# Nanobody design review: an EfeO-type cupredoxin-like domain

The binder covers a patch of strands and loops on an EfeO-type cupredoxin-like domain-containing protein from Pseudomonadota. This surface combines a cluster of acidic side chains with exposed hydrophobic residues and several lysines. All structures and effects on binding described here are computed predictions, not measurements.

Target: MKKILFTILLVSLGISSKALAQKNQENNLNNEFTIQIKDHKFIPDKIEAKANQPLKLVIENLDNTIEEFESDDLKKEKLIGSGKKIILNIQPLKAGEYKFYGDFHQKTAQGKIIIK

Starting nanobody: EVQLVESGGGVVQPGGSLRLSCAASGFTVGSDRLYWYRQAAGIERELIASISSDGDIFYVDSVKGRFTISRDNSENTMYLQMNSLRAEDTGLYYCAKKKRRGGDLVDGPGANAYWGQGTLVTVSS

Predicted starting complex, target first:
């Protein structure tokens, strides 16, 4: 019982920040990244991606509250329900800095994408 | 000047239907994301539905399949069709639009939004 519950809780809470960083490193070749929303923050809150090729963001909301990935720089605005995941396919970007934030928790949910 | 005016609230029996309207002025419906919120007595306003400028629609689970958000750009009006109404749907219904200034460190559309005055929906047995 305790081992099964412990294992289920770890899996149901998503992946650790170390595992997320390794996943993003492995997916960087394809310009693909996963961002988690936890405790009203984006994790990671900084992403370095490649210029002039498509960018894919997988955004997972691990909080029990609604959130929104919003960016004036990317012209994206997507609501993400509690426990839900979305995929954003972004057309090739020129080198630069592209800010984003969580509209429901703007004080804590801030981030940026650095394109090089 | 941005203004939002809700209408269409009233008293209805459980299982009934109502259609709410949100008449907008000072901006074009369809240029920004618009929201429907409701507030029951003693509870904070809760988001129930949203429609984006490109037509992306969001519902909270408690209203999915019963409520339909829409807009009519020629009338500059957003709508909420509410079917299969329940007692727990009773409350004051607001439409909202975000003030378009990013960079403000305020929580959610409620802290940085234009609101209407609300329209009351009462579902009574």
């Amino acid at each position: 019982m305790k081992k099964i519950l412990f294992t289920i809780l770890l899996v149901s809470l998503g992946i650790s920040s170390k595992a997320l960083a390794q996943k993003n490193q492995e997916n960087n070749l394809n310009n693909e990244f996963t961002i988690q929303i936890k405790d009203h923050k984006f994790i990671p809150d900084k992403i370095e991606a490649k210029a002039n090729q498509p960018l894919k963001l997988v955004i997972e909301n691990l909080d029990n509250t609604i959130e929104e990935f919003e960016s004036d720089d990317l012209k994206k605005e997507k609501l993400i329900g509690s426990g839900k995941k979305i995929i954003l396919n972004i057309q090739p970007l020129k080198a630069g800095e592209y800010k984003f934030y969580g509209d429901f928790h703007q004080k804590t949910a801030q981030g940026k994408i650095i394109i090089k | 000047e941005v203004q939002l005016v809700e209408s269409g609230g009233g008293v209805v029996q459980p299982g009934g239907s109502l259609r709410l309207s949100c008449a907008a002025s000072g901006f074009t419906v369809g240029s920004d994301r618009l929201y429907w919120y409701r507030q029951a007595a003693g509870i904070e306003r809760e988001l129930i539905a949203s429609i984006s400028s490109d037509g992306d629609i969001f519902y909270v689970d408690s209203v999915k399949g019963r409520f339909t958000i829409s807009r009519d750009n020629s009338e500059n009006t957003m709508y909420l069709q509410m079917n299969s109404l329940r007692a727990e749907d009773t409350g004051l219904y607001y439409c909202a639009k975000k003030k378009r200034r990013g960079g403000d460190l305020v929580d959610g559309p409620g802290a940085n939004a234009y609101w209407g005055q609300g329209t009351l929906v009462t579902v009574s047995s």

Numbering is sequential along each chain and follows no antibody scheme. All mutations are in the binder.

At the start, binder Arg33 in CDR1 forms salt bridges with target Glu68 and Glu77. In CDR2, Asp56 pairs with target Lys78, and Phe58 rests on target Ile66, Leu79 and Gly81. In CDR3, Lys98 bridges target Glu70 and Asp103, while binder Leu105, Gly108 and Pro109 lie along the target loop from Asp103 to Lys107.

## 1. Positions 33, 50, 56 and 107

Swapped into the starting design, arginine 33 to aspartate, serine 50 to arginine, aspartate 56 to lysine and aspartate 107 to glycine impair predicted binding. No reliable bound arrangement emerges. The charge reversals at 33 and 56 would turn salt bridges with target Glu68, Glu77 and Lys78 into repulsions, a plausible cause, although no mutation is isolated here.

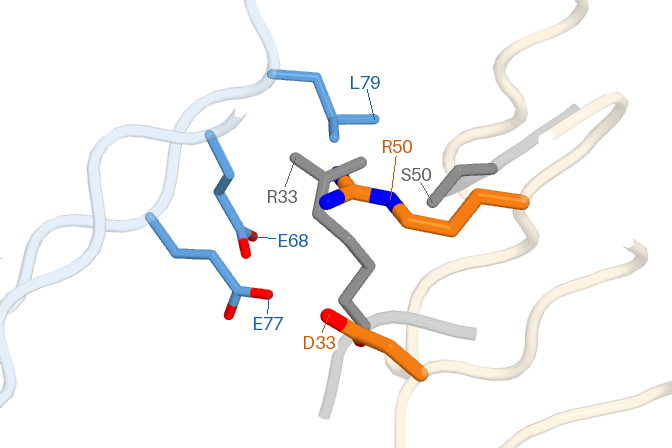
Arginine 33 to aspartate and serine 50 to arginine, with old side chains in gray, new ones in orange, and target Glu68, Glu77 and Leu79 in blue. The close-ups each come from a single predicted structure, whose polar contacts are dashed; a bond that most other predictions lack is treated as absent in the text.

## 2. Position 35

Tyrosine 35 to phenylalanine, compared with the starting design, is predicted to preserve affinity. This CDR1 tyrosine only grazes target Glu68, Leu79 and Asp103, and phenylalanine only grazes target Phe104. The hydroxyl appears to contribute little at this stage, but removing it brings no gain, so tyrosine stays.

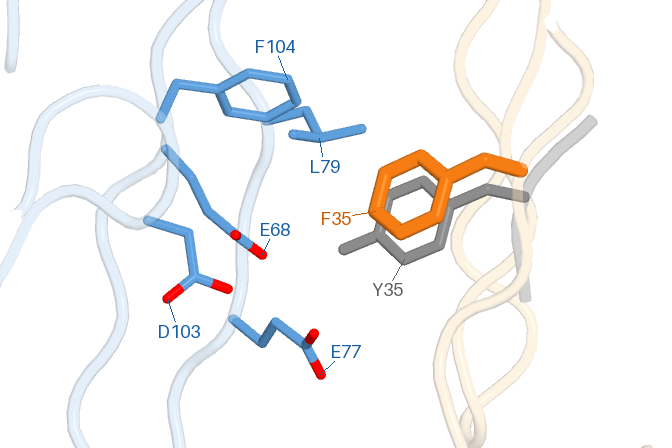
Tyrosine 35 to phenylalanine, with target Glu68, Glu77, Leu79, Asp103 and Phe104.

## 3. Position 98

Here lysine 98 to methionine keeps modelled binding steady. The salt bridges to target Glu70 and Asp103 disappear, as does the backbone hydrogen bond between binder Gly108 and target Asp103. Meanwhile, binder Tyr35 settles against target Phe104, and framework Leu47 against target Ile66. This packing may offset the lost polar contacts. The mutation is not kept.

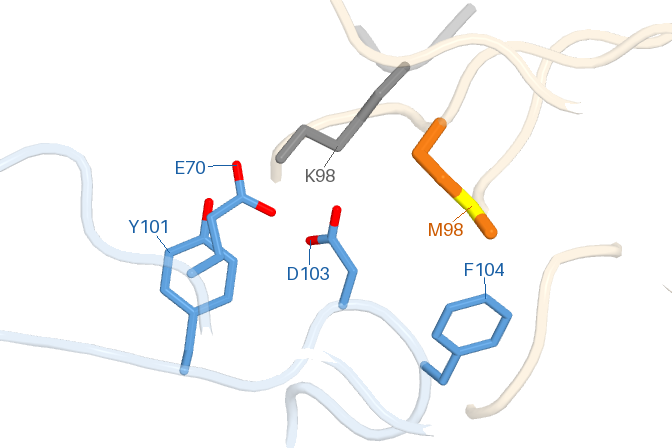
Lysine 98 to methionine, with target Glu70, Tyr101, Asp103 and Phe104.

## 4. Position 33

The arginine 33 to histidine candidate is predicted to be as good a binder as the starting design. Histidine still lies against target Glu77 but forms neither of arginine's salt bridges, and the binder's Gly108 backbone bond is lost. Compensation may come from binder Lys98 pairing with target Glu77, binder Leu47 meeting target Leu79, and binder Arg101 meeting target Tyr101. Arginine stays.

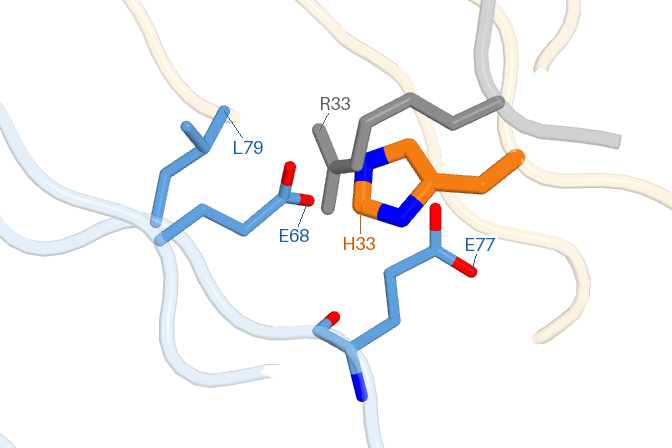
Arginine 33 to histidine, with target Glu68, Glu77 and Leu79.

## 5. Position 107

Introduced into the starting design, aspartate 107 to glycine does not alter computed binding. This CDR3 aspartate only skims the target's Asp103 to Lys107 loop, and glycine makes no lasting contact. The binder shifts, losing its Gly108 backbone bond and Pro109 packing while its Lys98 gains a salt bridge to target Glu77. The trade appears even and is not adopted.

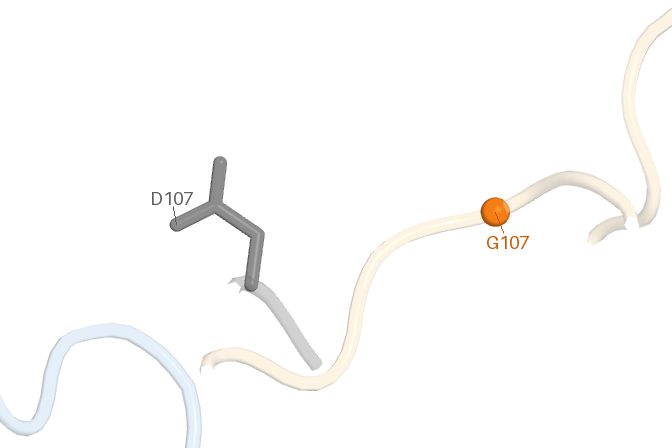
Aspartate 107 to glycine, with the old binder laid onto the new pose and no target residue close enough to draw.

## 6. Position 58

Phenylalanine 58 to aspartate, compared with the starting design, is predicted to reduce affinity. The CDR2 ring covers target Ile66, Leu79 and Gly81, whereas the mutant cannot be placed confidently on the target. A short, charged side chain probably both forfeits that packing and is costly to bury against a nonpolar patch. Phenylalanine stays.

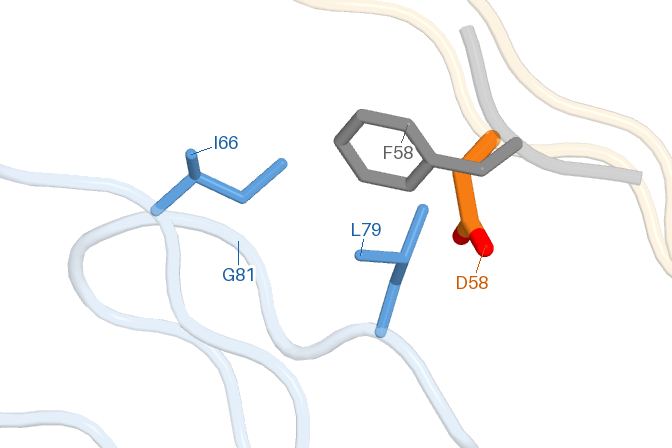
Phenylalanine 58 to aspartate, with target Ile66, Leu79 and Gly81.

## 7. Position 109

Here proline 109 to valine leaves predicted binding level. Proline rests on target Phe104, while valine finds no consistent partner. The binder shifts and loses its Gly108 backbone bond, but its Arg101 pairs with target Asp72 and its Gly103 backbone bonds to target Gln106. CDR3 seems to find an equivalent grip, and the starting design remains the best so far.

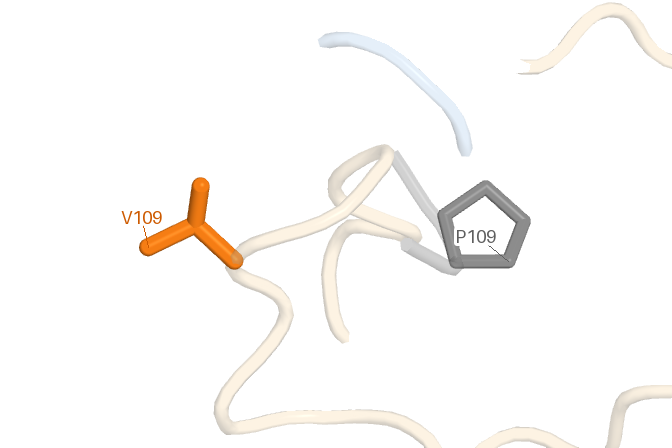
Proline 109 to valine, with the old binder laid onto the new pose and no target residue within drawing range.

## 8. Position 100

The arginine 100 to proline candidate is predicted to be a better binder than the starting design. Neither residue holds a contact with the target, so the effect looks indirect. Neighbouring Arg101 gains a salt bridge to target Asp72 and a hydrogen bond to target Tyr101, and framework Leu47 packs against target Ile66. Proline restricts the backbone and may hold CDR3 in a productive shape.

This becomes the best design so far. In it, binder Asp107 also sits closely against the target loop that it previously skimmed.

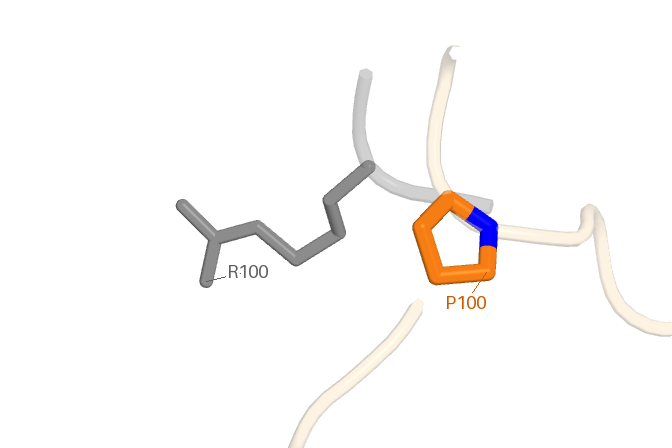
Arginine 100 to proline, with no target residue near enough to show.

## 9. Positions 33, 50, 101 and 107

Swapped into the best design so far, arginine 33 to lysine, serine 50 to tyrosine, arginine 101 to histidine and aspartate 107 to methionine severely impair predicted binding. No dependable complex results. Before mutation, binder Arg33 and Arg101 engage the acidic cluster, and binder Asp107 hydrogen-bonds to the backbone of target Gln106 and Lys107. Disrupting these contacts, or crowding target Leu79 with tyrosine, could explain the loss. The set is dropped.

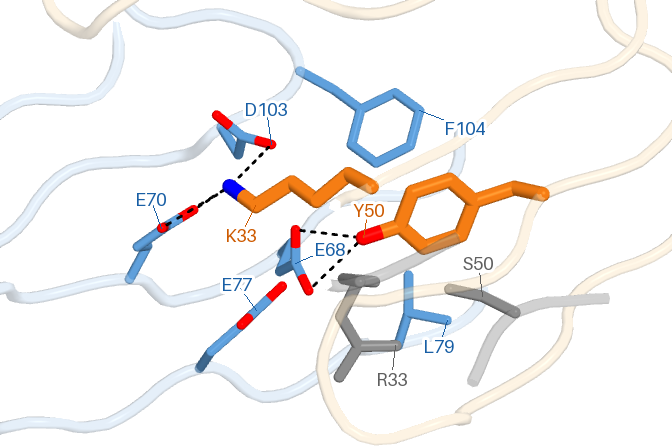
Arginine 33 to lysine and serine 50 to tyrosine, with target Glu68, Glu70, Glu77, Leu79, Asp103 and Phe104.

## 10. Positions 50, 58, 107 and 108

Serine 50 to lysine, phenylalanine 58 to asparagine, aspartate 107 to glycine and glycine 108 to alanine are together predicted to reduce affinity relative to the best design so far. The binder docks differently, with its Lys50 bridging target Glu68, Glu70, Glu77 and Asp103. However, binder Asn58 retains only target Leu79, Gly107 hardly reaches the target, and Ala108 lacks glycine's backbone bonds to target Asp103 and Phe104. The new salt bridges apparently cannot repay these losses, and nothing is carried forward.

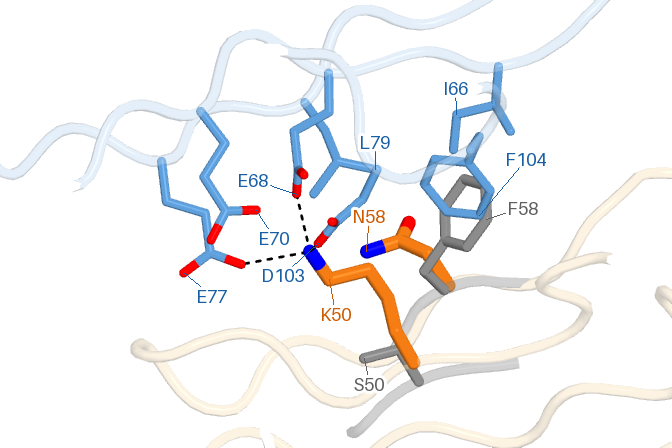
Serine 50 to lysine and phenylalanine 58 to asparagine, with the old binder laid onto the new pose near target Ile66, Glu68, Glu70, Glu77, Leu79 and Asp103.

## 11. Positions 50, 56, 58 and 108

Here serine 50 to methionine, aspartate 56 to glutamine, phenylalanine 58 to tyrosine and glycine 108 to leucine sharply lower modelled binding. The binder's placement becomes uncertain. Glutamine removes the charge that pairs with target Lys78, and leucine adds bulk where the two backbones meet. Either could matter, as could the larger side chains near target Leu79. None is kept.

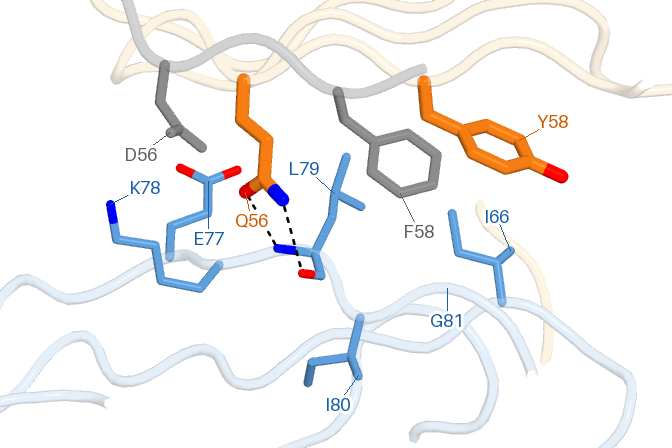
Phenylalanine 58 to tyrosine and aspartate 56 to glutamine, with target Ile66 and Glu77 through Gly81.

## 12. Position 105

The leucine 105 to serine candidate is expected to be a worse binder than the best design so far. This CDR3 leucine lies against target Gln106 and Lys107, while serine keeps only the lysine contact. Polar target residues still offer nonpolar carbon surface, which leucine probably covers better. Leucine stays.

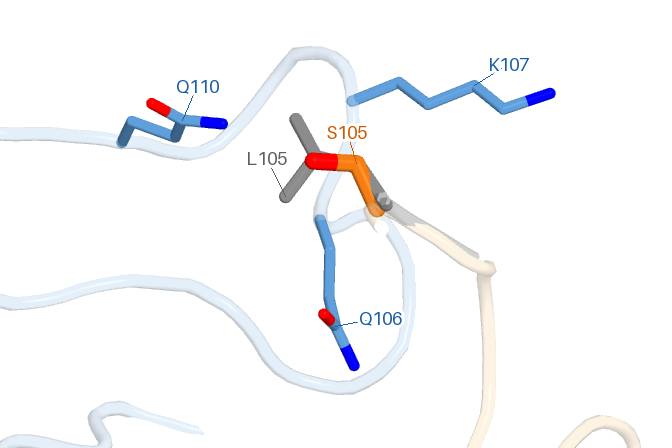
Leucine 105 to serine, with target Gln106, Lys107 and Gln110.

## 13. Positions 35, 50, 101 and 107

Placed in the best design so far, tyrosine 35 to aspartate, serine 50 to tyrosine, arginine 101 to histidine and aspartate 107 to threonine greatly impair computed binding. There is no trustworthy arrangement to inspect. Binder Asp35 would approach target Glu68 and Glu77, and histidine is unlikely to reproduce arginine's salt bridges with target Glu70 and Asp72. Candidate 9 shares binder Tyr50 and His101 and also replaces Asp107, which makes these suspects without separating them. The set is discarded.

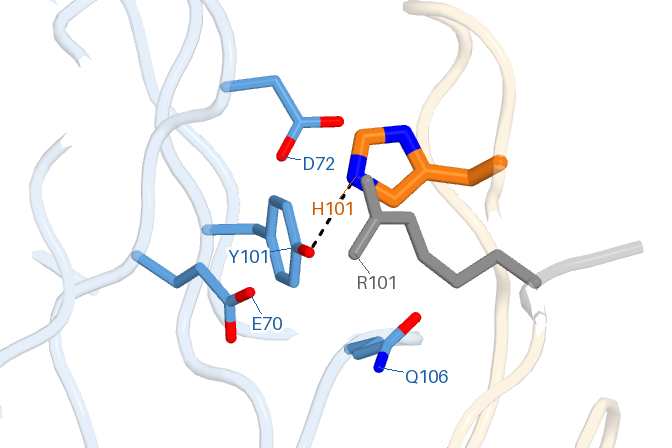
Arginine 101 to histidine, with target Glu70, Asp72, Tyr101 and Gln106.

## 14. Position 113

Alanine 113 to serine, compared with the best design so far, is predicted to enhance affinity. Neither residue at this site near the end of CDR3 engages the target steadily, and binder Lys98 loses its packing against target Asp103. The contacts do not explain the gain. Ser113 is carried forward with Pro100.

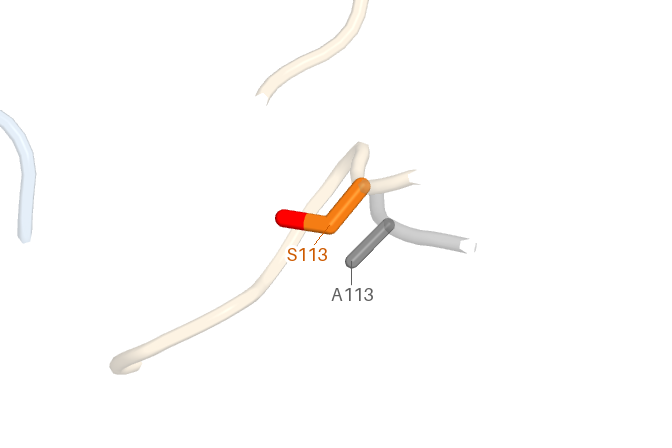
Alanine 113 to serine, with no target residue close enough to draw.

## 15. Positions 32, 52, 102 and 104

Here aspartate 32 to asparagine, serine 52 to glycine, glycine 102 to serine and aspartate 104 to isoleucine raise predicted binding. The first three, in CDR1, CDR2 and CDR3 respectively, have no persistent target contact before or after, and position 104 only brushes target Gln106 in both designs. Removing two negative charges may suit the acidic surface, but direct contacts offer no explanation and no single mutation can be credited. All four are kept.

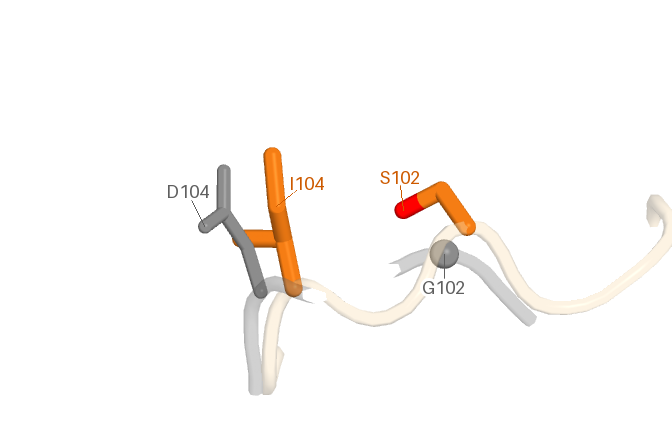
Aspartate 104 to isoleucine and glycine 102 to serine, with no target residue near enough to show.

## The resulting design

Candidate 15 is the best overall, carrying Asn32, Gly52, Pro100, Ser102, Ile104 and Ser113. Its predicted binding is far better than the start's, and its interface is modelled confidently.

Final nanobody: EVQLVESGGGVVQPGGSLRLSCAASGFTVGSNRLYWYRQAAGIERELIASIGSDGDIFYVDSVKGRFTISRDNSENTMYLQMNSLRAEDTGLYYCAKKKPRSGILVDGPGANSYWGQGTLVTVSS

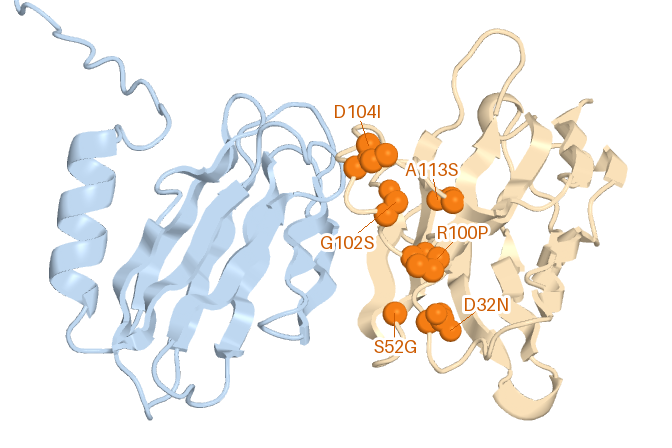
The final complex, with the target in pale blue, the binder in pale orange and side chains that differ from the start as orange spheres.

## What this target wants

The predictions favor positive side chains facing the acidic cluster. In the final model, binder Lys98 bridges target Glu68, Glu70, Glu77 and Asp103, supported by the binder's Arg33 salt bridge and Tyr35 hydrogen bonds. Each of these three tolerates the single replacement tried in the starting design. Binder Arg101 engages target Tyr101, while binder Asp56 and Asp61 pair with target Lys78 and Lys84, respectively.

The clearest single-mutation evidence favors hydrophobic side chains at binder positions 58 and 105: phenylalanine over target Ile66, Leu79 and Gly81, and leucine against target Gln106 and Lys107. Binder Leu47 and Pro109 add packing on target Phe104, and binder Val106, Asp107 and Gly108 hydrogen-bond along that target loop.

The predictions also reward changes outside direct contact, including Pro100 and Ser113. They disfavor aspartate at 58 and serine at 105. With less certainty, since these appear only in combinations, they argue against charge reversals at 33 and 56, bulk at 50 or 108, and replacing Arg101 or Asp107 once those residues engage the target.